# Substitutions in a minibinder against an archaeal DUF2240 protein

The target is a DUF2240 family protein from Archaea, or possibly one domain of it.

Target sequence: MSDELKNILASIFRMGKGSSLSRVEMRNLLVYNLRWFSPEKADRVVESAISSGLVRTEKDGMIVPAFDISSVKLDIDYTPPRDLDLEKMVRPLFERLIDTIMTTGLDRKETVRSINKKVTELNMIFPCAAVFVGIERGADMSAFYPEIENSILFQEGSRVA

Starting binder: MDEEIKKAIEYLLELAKNKEDLKKVVKAVIKIVEIAQEKGQPEEVYKALMKILRSRADDPGGRFLRLVLLQMFN

A model of the two together, with the target as the first chain:
């Protein structure tokens, strides 16, 4: 799963003229130079790279690898699998929740502390506590509801039968 | 349904009707579920709460409360 994303990122960062790329440059490399993905899928690849922590966004908006690009071994004719499962490449739910709350002005440590406080005080699971913090901060958390509902109903550790 | 539970639900309805602070509404829901579990009426209370919250389906707070209920009963 993450091995394919690392292969994709290594490919585009090796094509770049420097050690960093903008989001637009990453998308254009995937769509126009490599012709691996549609614009919509390329955007999801970039989002997955950020959310998975394989890249970092710097203060100027440029994106840098967070792993050793040179450690990735690629065949000269590497292409991603045709059946690449972009749903598995989506960054973890808890990271997306934290990032959304951070857009309201809290740093990561403050955000996690606020969420954990609600987990403890209200006996909530982390995703629900994060939504609550987001609502109190004025963030729009509504896009997360279907995914959180599904995780509660169908998580492997819950009673299915 | 137990009278204590009925009174708690009526309080919740007033909070939701007046669009009170979401934290108060969440605490009220949690308390109702805790009492229902202690008194052995969790299924009946869950259905009653879901019916009430269905009327608020387009309200961001109402959608969140359904998540809270889903979590507490699963």
């Amino acid at each position: 799963m993450s091995d394919e994303l690392k292969n994709i990122l290594a490919s585009i960062f090796r094509m770049g003229k420097g050690s960093s790329l903008s989001r637009v440059e990453m998308r254009n490399l995937l769509v126009y130079n490599l012709r691996w993905f549609s614009p919509e899928k390329a955007d999801r690849v970039v989002e997955s790279a950020i959310s998975s922590g394989l890249v970092r966004t710097e203060k100027d908006g440029m994106i840098v690898p967070a792993f050793d690009i040179s450690s990735v071994k690629l065949d000269i004719d590497y292409t991603p699998p045709r059946d690449l499962d972009l749903e598995k490449m989506v960054r973890p739910l808890f990271e997306r929740l934290i990032d959304t709350i951070m857009t309201t002005g809290l740093d990561r440590k403050e955000t996690v502390r606020s969420i954990n406080k609600k987990v403890t005080e209200l006996n909530m699971i982390f995703p629900c506590a994060a939504v609550f913090v987001g609502i109190e901060r004025g963030a729009d958390m509504s896009a997360f509801y279907p995914e959180i509902e599904n995780s509660i109903l169908f998580q492997e550790g819950s009673r299915v039968a | 349904m137990d009278e204590e539970i009925k009174k708690a639900i009526e309080y919740l309805l007033e909070l939701a009707k007046n669009k009170e602070d979401l934290k108060k509404v969440v605490k009220a829901v949690i308390k109702i579920v805790e009492i229902a579990q202690e008194k052995g009426q969790p299924e009946e209370v869950y259905k009653a709460l879901m019916k009430i919250l269905r009327s608020r389906a387009d309200d961001p707070g109402g959608r969140f409360l359904r998540l809270v209920l889903l979590q507490m009963f699963n």

All structures and outcomes here are computed predictions, untested by experiment.

## 1. R63I and L70V

Predicted affinity after R63I and L70V stands far below that of the reference, the best design so far and here the starting binder. On binder helix 4, Arg63 rests against target Tyr145, and Leu70 against target Glu149 and Ile152. The mutant cannot be placed reliably. Both replacements are shorter and beta-branched, which may cost reach and helix stability.

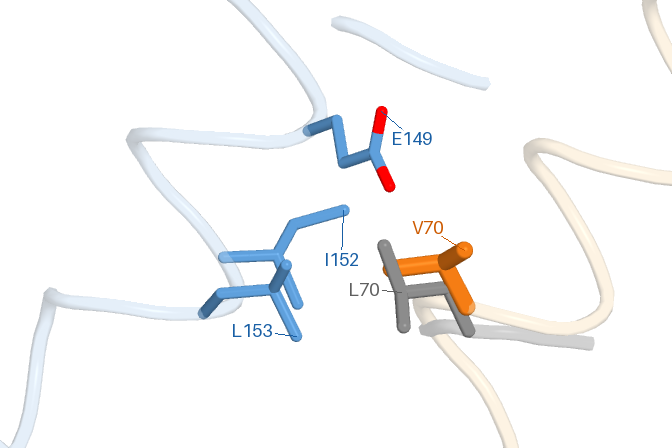
L70V near target Glu149, Ile152 and Leu153, with the old side chain gray, the new one orange and target residues blue. The close-ups each come from a single predicted structure, whose polar contacts are dashed; the text follows the consensus of the predictions, so the two can differ.

## 2. R63E and F64M

Together, R63E and F64M are predicted to be unfavorable for binding. Glu63 still touches target Tyr145, but brings negative charge near target Glu149. Met64 keeps the phenylalanine's contacts with target Val131, Phe132 and Ile135 while losing Met124 and Cys128. Either repulsion or reduced hydrophobic coverage could be responsible.

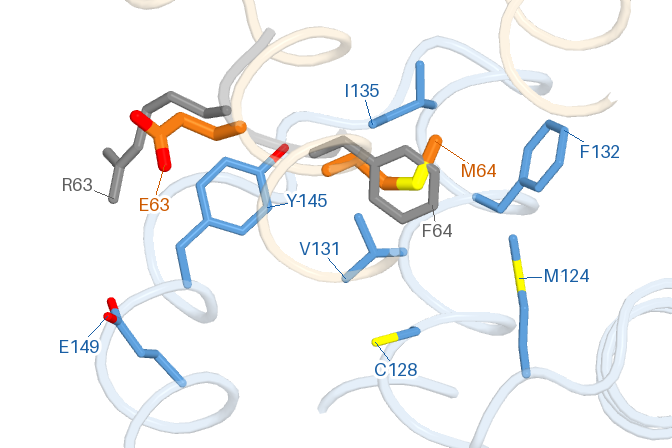
F64M and R63E with target Met124, Cys128, Phe132, Tyr145 and Glu149.

## 3. R54E and M72L

With R54E and M72L, the model suggests a tighter binder than the reference. Neither position 54 on helix 3 nor position 72 on helix 4 touches the target consistently, before or after, so contacts do not explain the gain. This mutant becomes the reference.

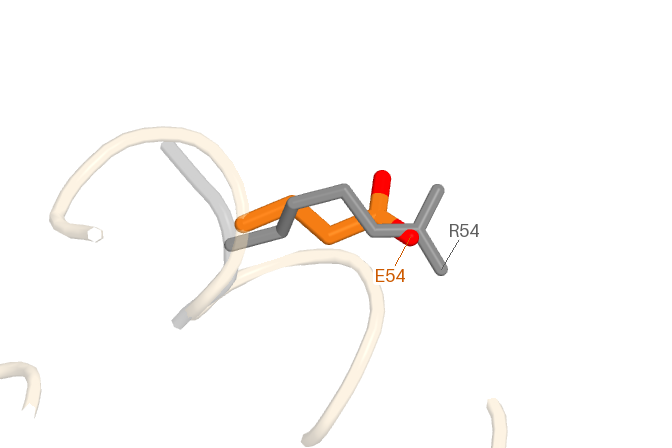
R54E, with the old binder laid onto the new pose and no target residue close enough to draw.

## 4. F64Y and R66I

Against the reference, F64Y with R66I computes as far worse, and its placement is uncertain. Tyrosine adds a hydroxyl where Phe64 meets a hydrophobic target patch, and burying an unpaired hydroxyl is generally costly. Isoleucine removes the charge of Arg66, which only grazes target Glu149.

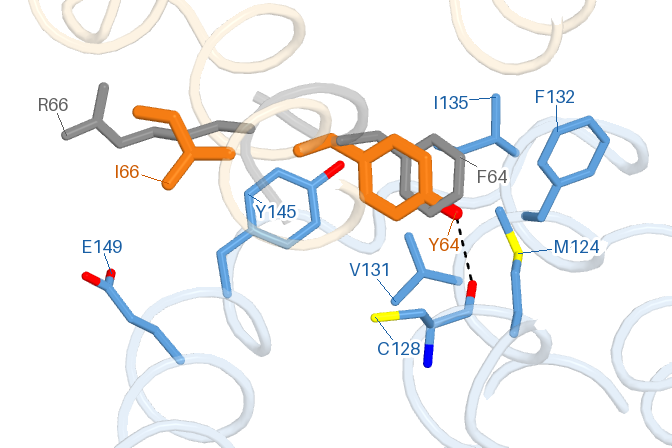
F64Y and R66I with target Val131, Phe132, Ile135 and Glu149.

## 5. R63K and L67Q

Modelled affinity after R63K and L67Q is about level with the reference, which stays. Lys63 leaves target Tyr145 and only brushes Glu149. On helix 4, Leu67 lies against target Tyr145, Ile148 and Glu149, whereas polar Gln67 keeps only Glu149. The binder also sits differently, so the tie need not mean that the lost contacts are dispensable.

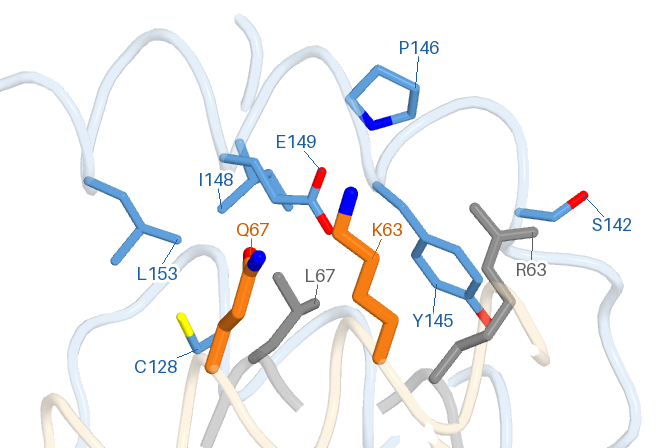
L67Q and R63K with target Tyr145, Ile148 and Glu149.

## 6. I30N and Q71N

The prediction for I30N with Q71N is strongly favorable. On helix 2, Ile30's nonpolar contact with target Leu122 gives way to a hydrogen bond from Asn30 to that residue's backbone. On helix 4, Gln71 bonds to the target backbone at Asn123 and Ile125; the shorter Asn71 keeps the Ile125 bond and touches Cys128. Small amides plausibly suit the backbone in and beside this target loop.

Elsewhere, binder Val26 gains target Leu122 and Met124, and binder Leu67 gains Cys128, while binder Phe64 loses Met124 and Cys128. Binder Lys23 also escapes the like charge of target Lys118. Neither substitution can be credited alone, and both carry forward.

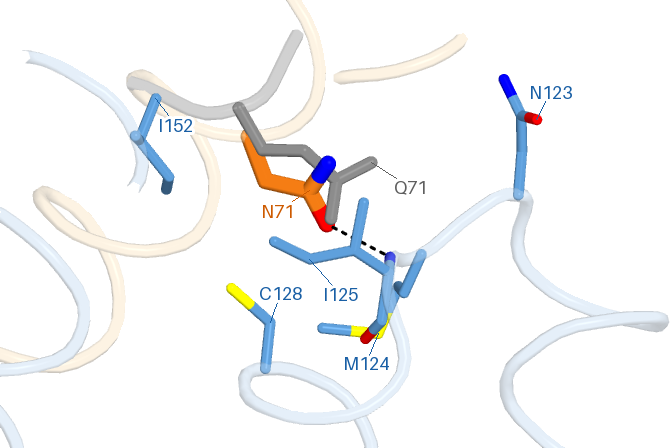
Q71N beside target Asn123, Met124, Ile125 and Cys128.

## 7. K27R and S55P

K27R with S55P is expected to bind more tightly than the reference, and replaces it. On helix 2, Arg27 leans on target Leu122 just as lysine does. Position 55 on helix 3 has no lasting target contact in either form. The contacts leave this improvement unexplained.

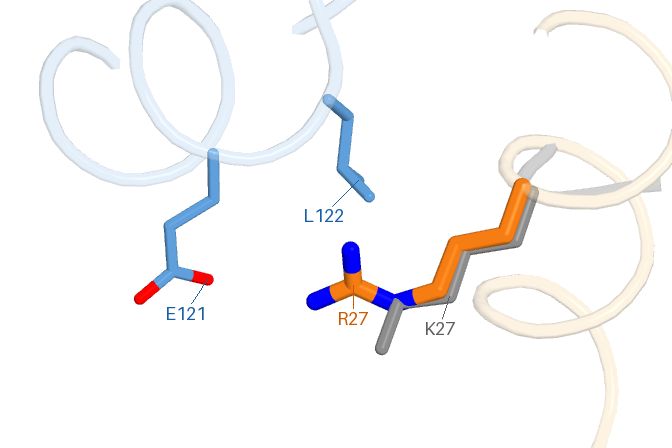
K27R beside target Glu121 and Leu122.

## 8. A28Q and F73L

A28Q with F73L is predicted to be much worse than the reference, with no dependable binding pose. Neither Ala28 on helix 2 nor Phe73 on helix 4 normally engages the target. A disturbance of the binder's own fold is one possible cause.

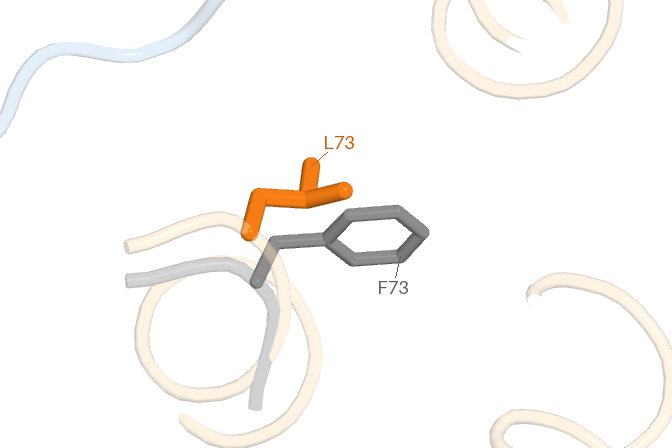
F73L, with no target residue close enough to draw.

## 9. L67I and F73L

Computed affinity after L67I and F73L falls far below the reference, and the model cannot settle on a complex. Binder Leu67 now nestles among target Cys128, Val131, Tyr145 and Ile148, where isoleucine's different branching may fit poorly. However, F73L also appears in the previous mutant and could contribute.

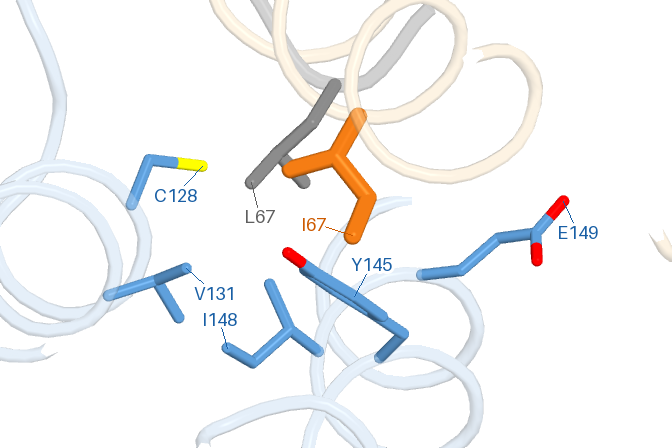
L67I among target Cys128, Val131, Tyr145 and Ile148.

## 10. L67F and L70K

For binding this target, L67F with L70K is predicted to be highly unfavorable. No trustworthy pose emerges. Phenylalanine may crowd the site of Leu67, while lysine puts a charge where Leu70 covers target Ile152 and Leu153, although target Glu149 is also close.

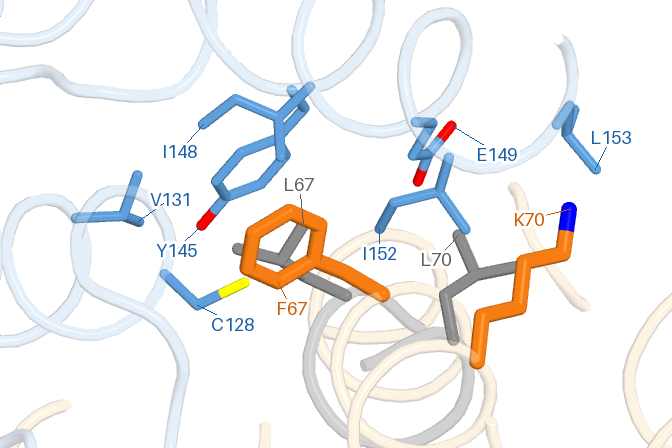
L67F and L70K with target Tyr145, Ile148, Glu149, Ile152 and Leu153.

## 11. V25M and L67I

V25M with L67I gives a binder that the model expects to be far looser than the reference. Position 25 on helix 2 stays out of steady contact. Ile67 touches target Tyr145 and Glu149 but loses Cys128, Val131 and Ile148, and binder Arg66 loses its salt bridge to Glu149. Both L67I mutants fare badly, suggesting that shape matters here as well as hydrophobicity.

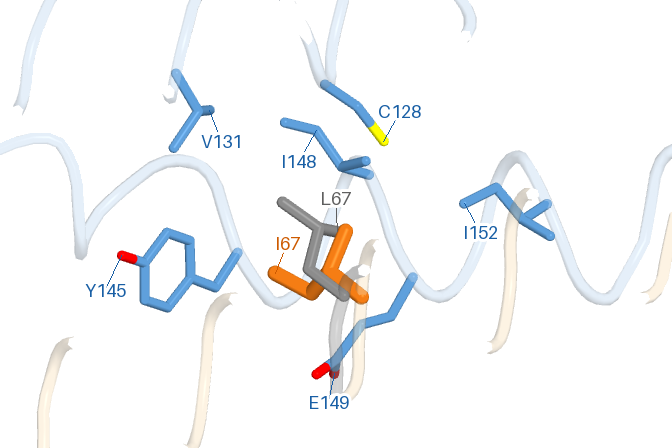
L67I with target Cys128, Val131, Tyr145, Ile148 and Glu149.

## 12. L22A and R27Y

Relative to the reference, L22A with R27Y is modelled as far worse and has no well-defined pose. Leu22 on helix 2 covers target Phe132 and Ile135, which alanine is probably too small to do. Tyrosine replaces the flexible arginine beside target Leu122 with a rigid ring.

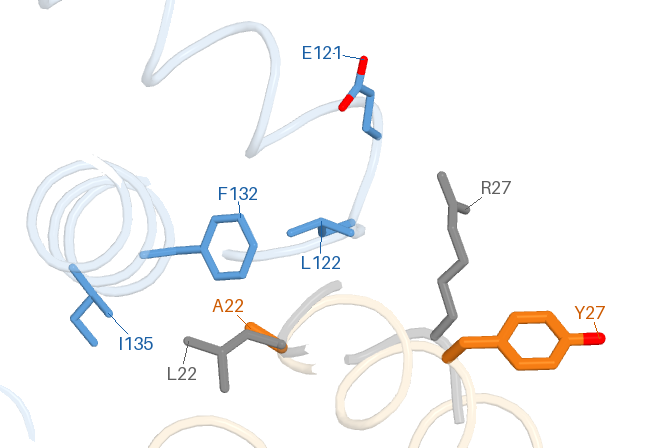
L22A and R27Y with target Glu121, Leu122, Phe132 and Ile135.

## 13. K23E and V33A

Predicted affinity after K23E and V33A roughly matches the reference, which is retained. On helix 2, Glu23 gives up lysine's salt bridge to target Glu121 but still lies against Leu122 and Phe132. Position 33 has no steady target contact either way. Binder Asn30 gains a hydrogen bond to target Asn123, while binder Arg63 loses a salt bridge to Glu149.

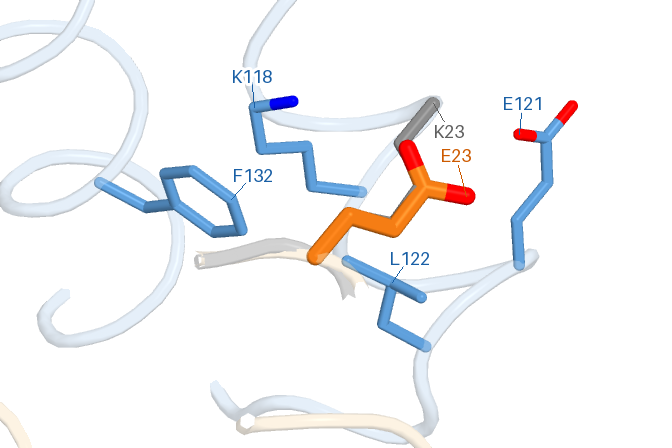
K23E with target Lys118, Glu121, Leu122 and Phe132.

## 14. K23E and D58G

K23E with D58G has essentially no effect on predicted binding, and is not kept. Binder loop position 58 makes no regular target contact. Glu23 again loses the bridge to target Glu121 and keeps Leu122 and Phe132. Charge reversal is tolerated in both mutants, suggesting that the side chain's nonpolar stem matters more than its tip.

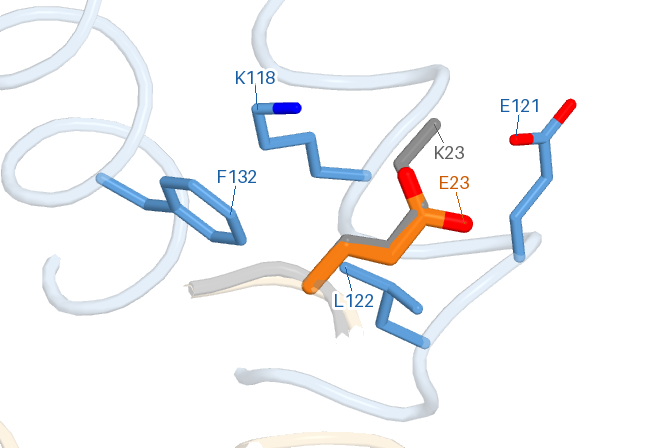
K23E near target Glu121, Leu122 and Phe132.

## 15. R63F and N74E

With R63F and N74E, binding is expected to be much looser than in the reference. Phe63 retains target Tyr145 but cannot form arginine's salt bridge to Glu149, and binder Leu67 slips off target Cys128 and Val131. Terminal position 74 trades a faint contact with target Ile152 for one with Gln155. Mutant 13 loses the same bridge harmlessly, so that loss alone seems insufficient.

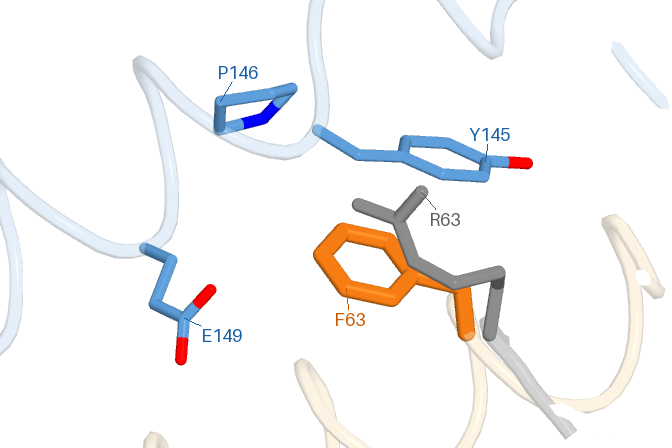
R63F beside target Tyr145, Pro146 and Glu149.

## 16. D58F and F64I

Compared with the reference, D58F with F64I computes as much worse. Phe58 makes no steady target contact. Ile64 keeps target Phe132 and Ile135 and adds Tyr145, but helix 2 loses ground: binder Lys23 leaves Phe132, Arg27 leaves Leu122, and Asn30 loses its backbone hydrogen bond. The ring at 64 may help seat both helices.

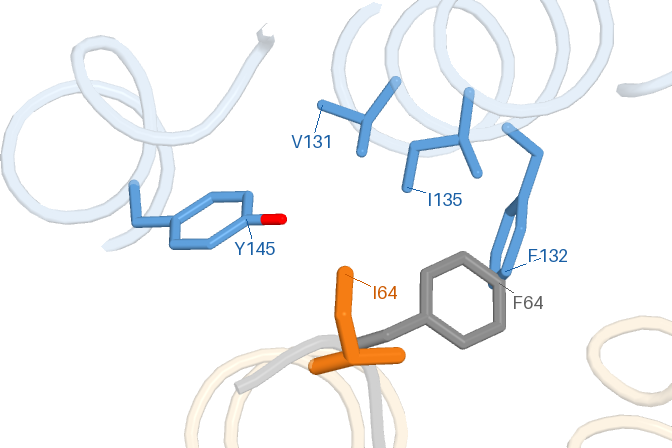
F64I with target Val131, Phe132, Ile135 and Tyr145.

## 17. D58I and L72N

Modelled affinity after D58I and L72N lies far below the reference. Ile58 has no consistent target contact. Leu72 now rests against target Asn123, which the polar Asn72 only skims, and binder Asn71 loses target Met124. A looser hold on this target loop may contribute, as may a hydrophobic residue in the binder's own loop.

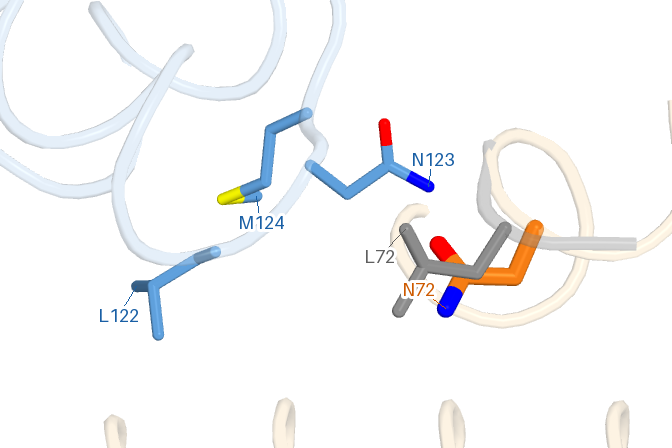
L72N near target Leu122, Asn123 and Met124.

## 18. F64Y and R66P

F64Y with R66P is predicted to be strongly unfavorable, and the complex cannot be modelled with confidence. Tyrosine again brings a hydroxyl toward target Phe132 and Ile135. Proline removes Arg66's salt bridge to target Glu149 and probably distorts helix 4. Both F64Y mutants also change position 66, so tyrosine's share remains unknown.

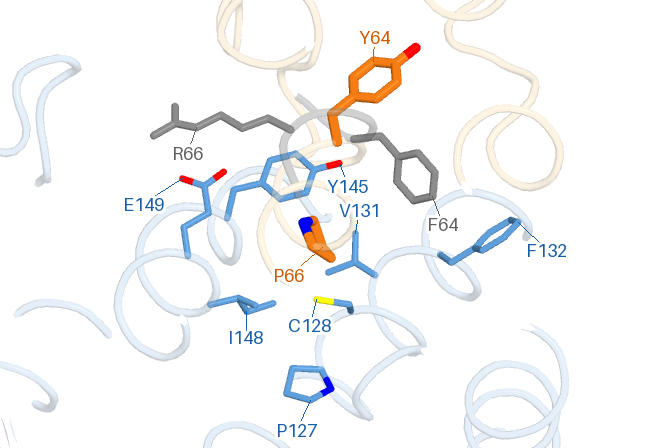
R66P and F64Y, laid onto the earlier design's pose, with target Val131, Phe132, Tyr145 and Glu149.

## What the predictions favor

The best design is mutant 7, carrying K27R, I30N, R54E, S55P, Q71N and M72L. Its interface is confidently modelled, and its predicted binding is far better than the starting binder's.

Final binder: MDEEIKKAIEYLLELAKNKEDLKKVVRAVNKIVEIAQEKGQPEEVYKALMKILEPRADDPGGRFLRLVLLNLFN

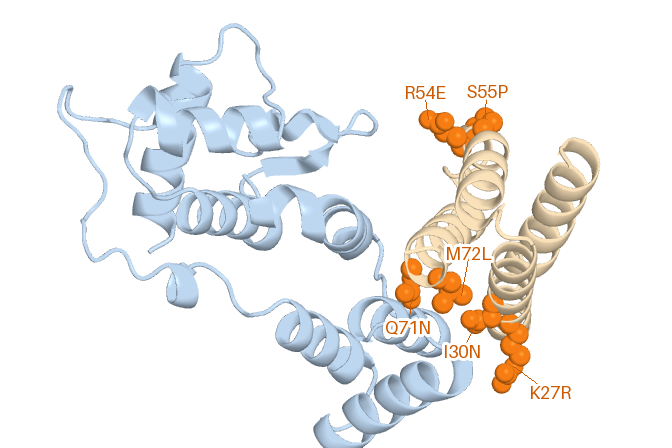
The final complex, with the target pale blue, the binder pale orange and side chains that differ from the start as orange spheres.

The predictions favor a hydrophobic center built from binder helices 2 and 4. Leu22 and Phe64 cover target Phe132 and Ile135, and Val26 meets Leu122, Met124 and Phe132. Leu67 fits among target Cys128, Val131, Tyr145 and Ile148, with Leu70 against Ile152 and Leu153.

At the edges, they favor asparagines at binder positions 30 and 71, bonding to the target backbone at Leu122 and Ile125. Binder Arg27 and Leu72 rest on target Leu122 and Asn123, respectively, while Arg63 and Arg66 pair with target Glu149. Position 23 accepts a long side chain of either charge.

Since every substitution comes paired with another, the cautions are inferences. The predictions argue against shrinking Leu22, replacing Phe64 or Leu70, and putting isoleucine or phenylalanine at 67. They also discourage removing the positive charge at 63 or 66, hydrophobic residues at 58, and replacing Phe73 with leucine, even though those last two positions lie outside the interface.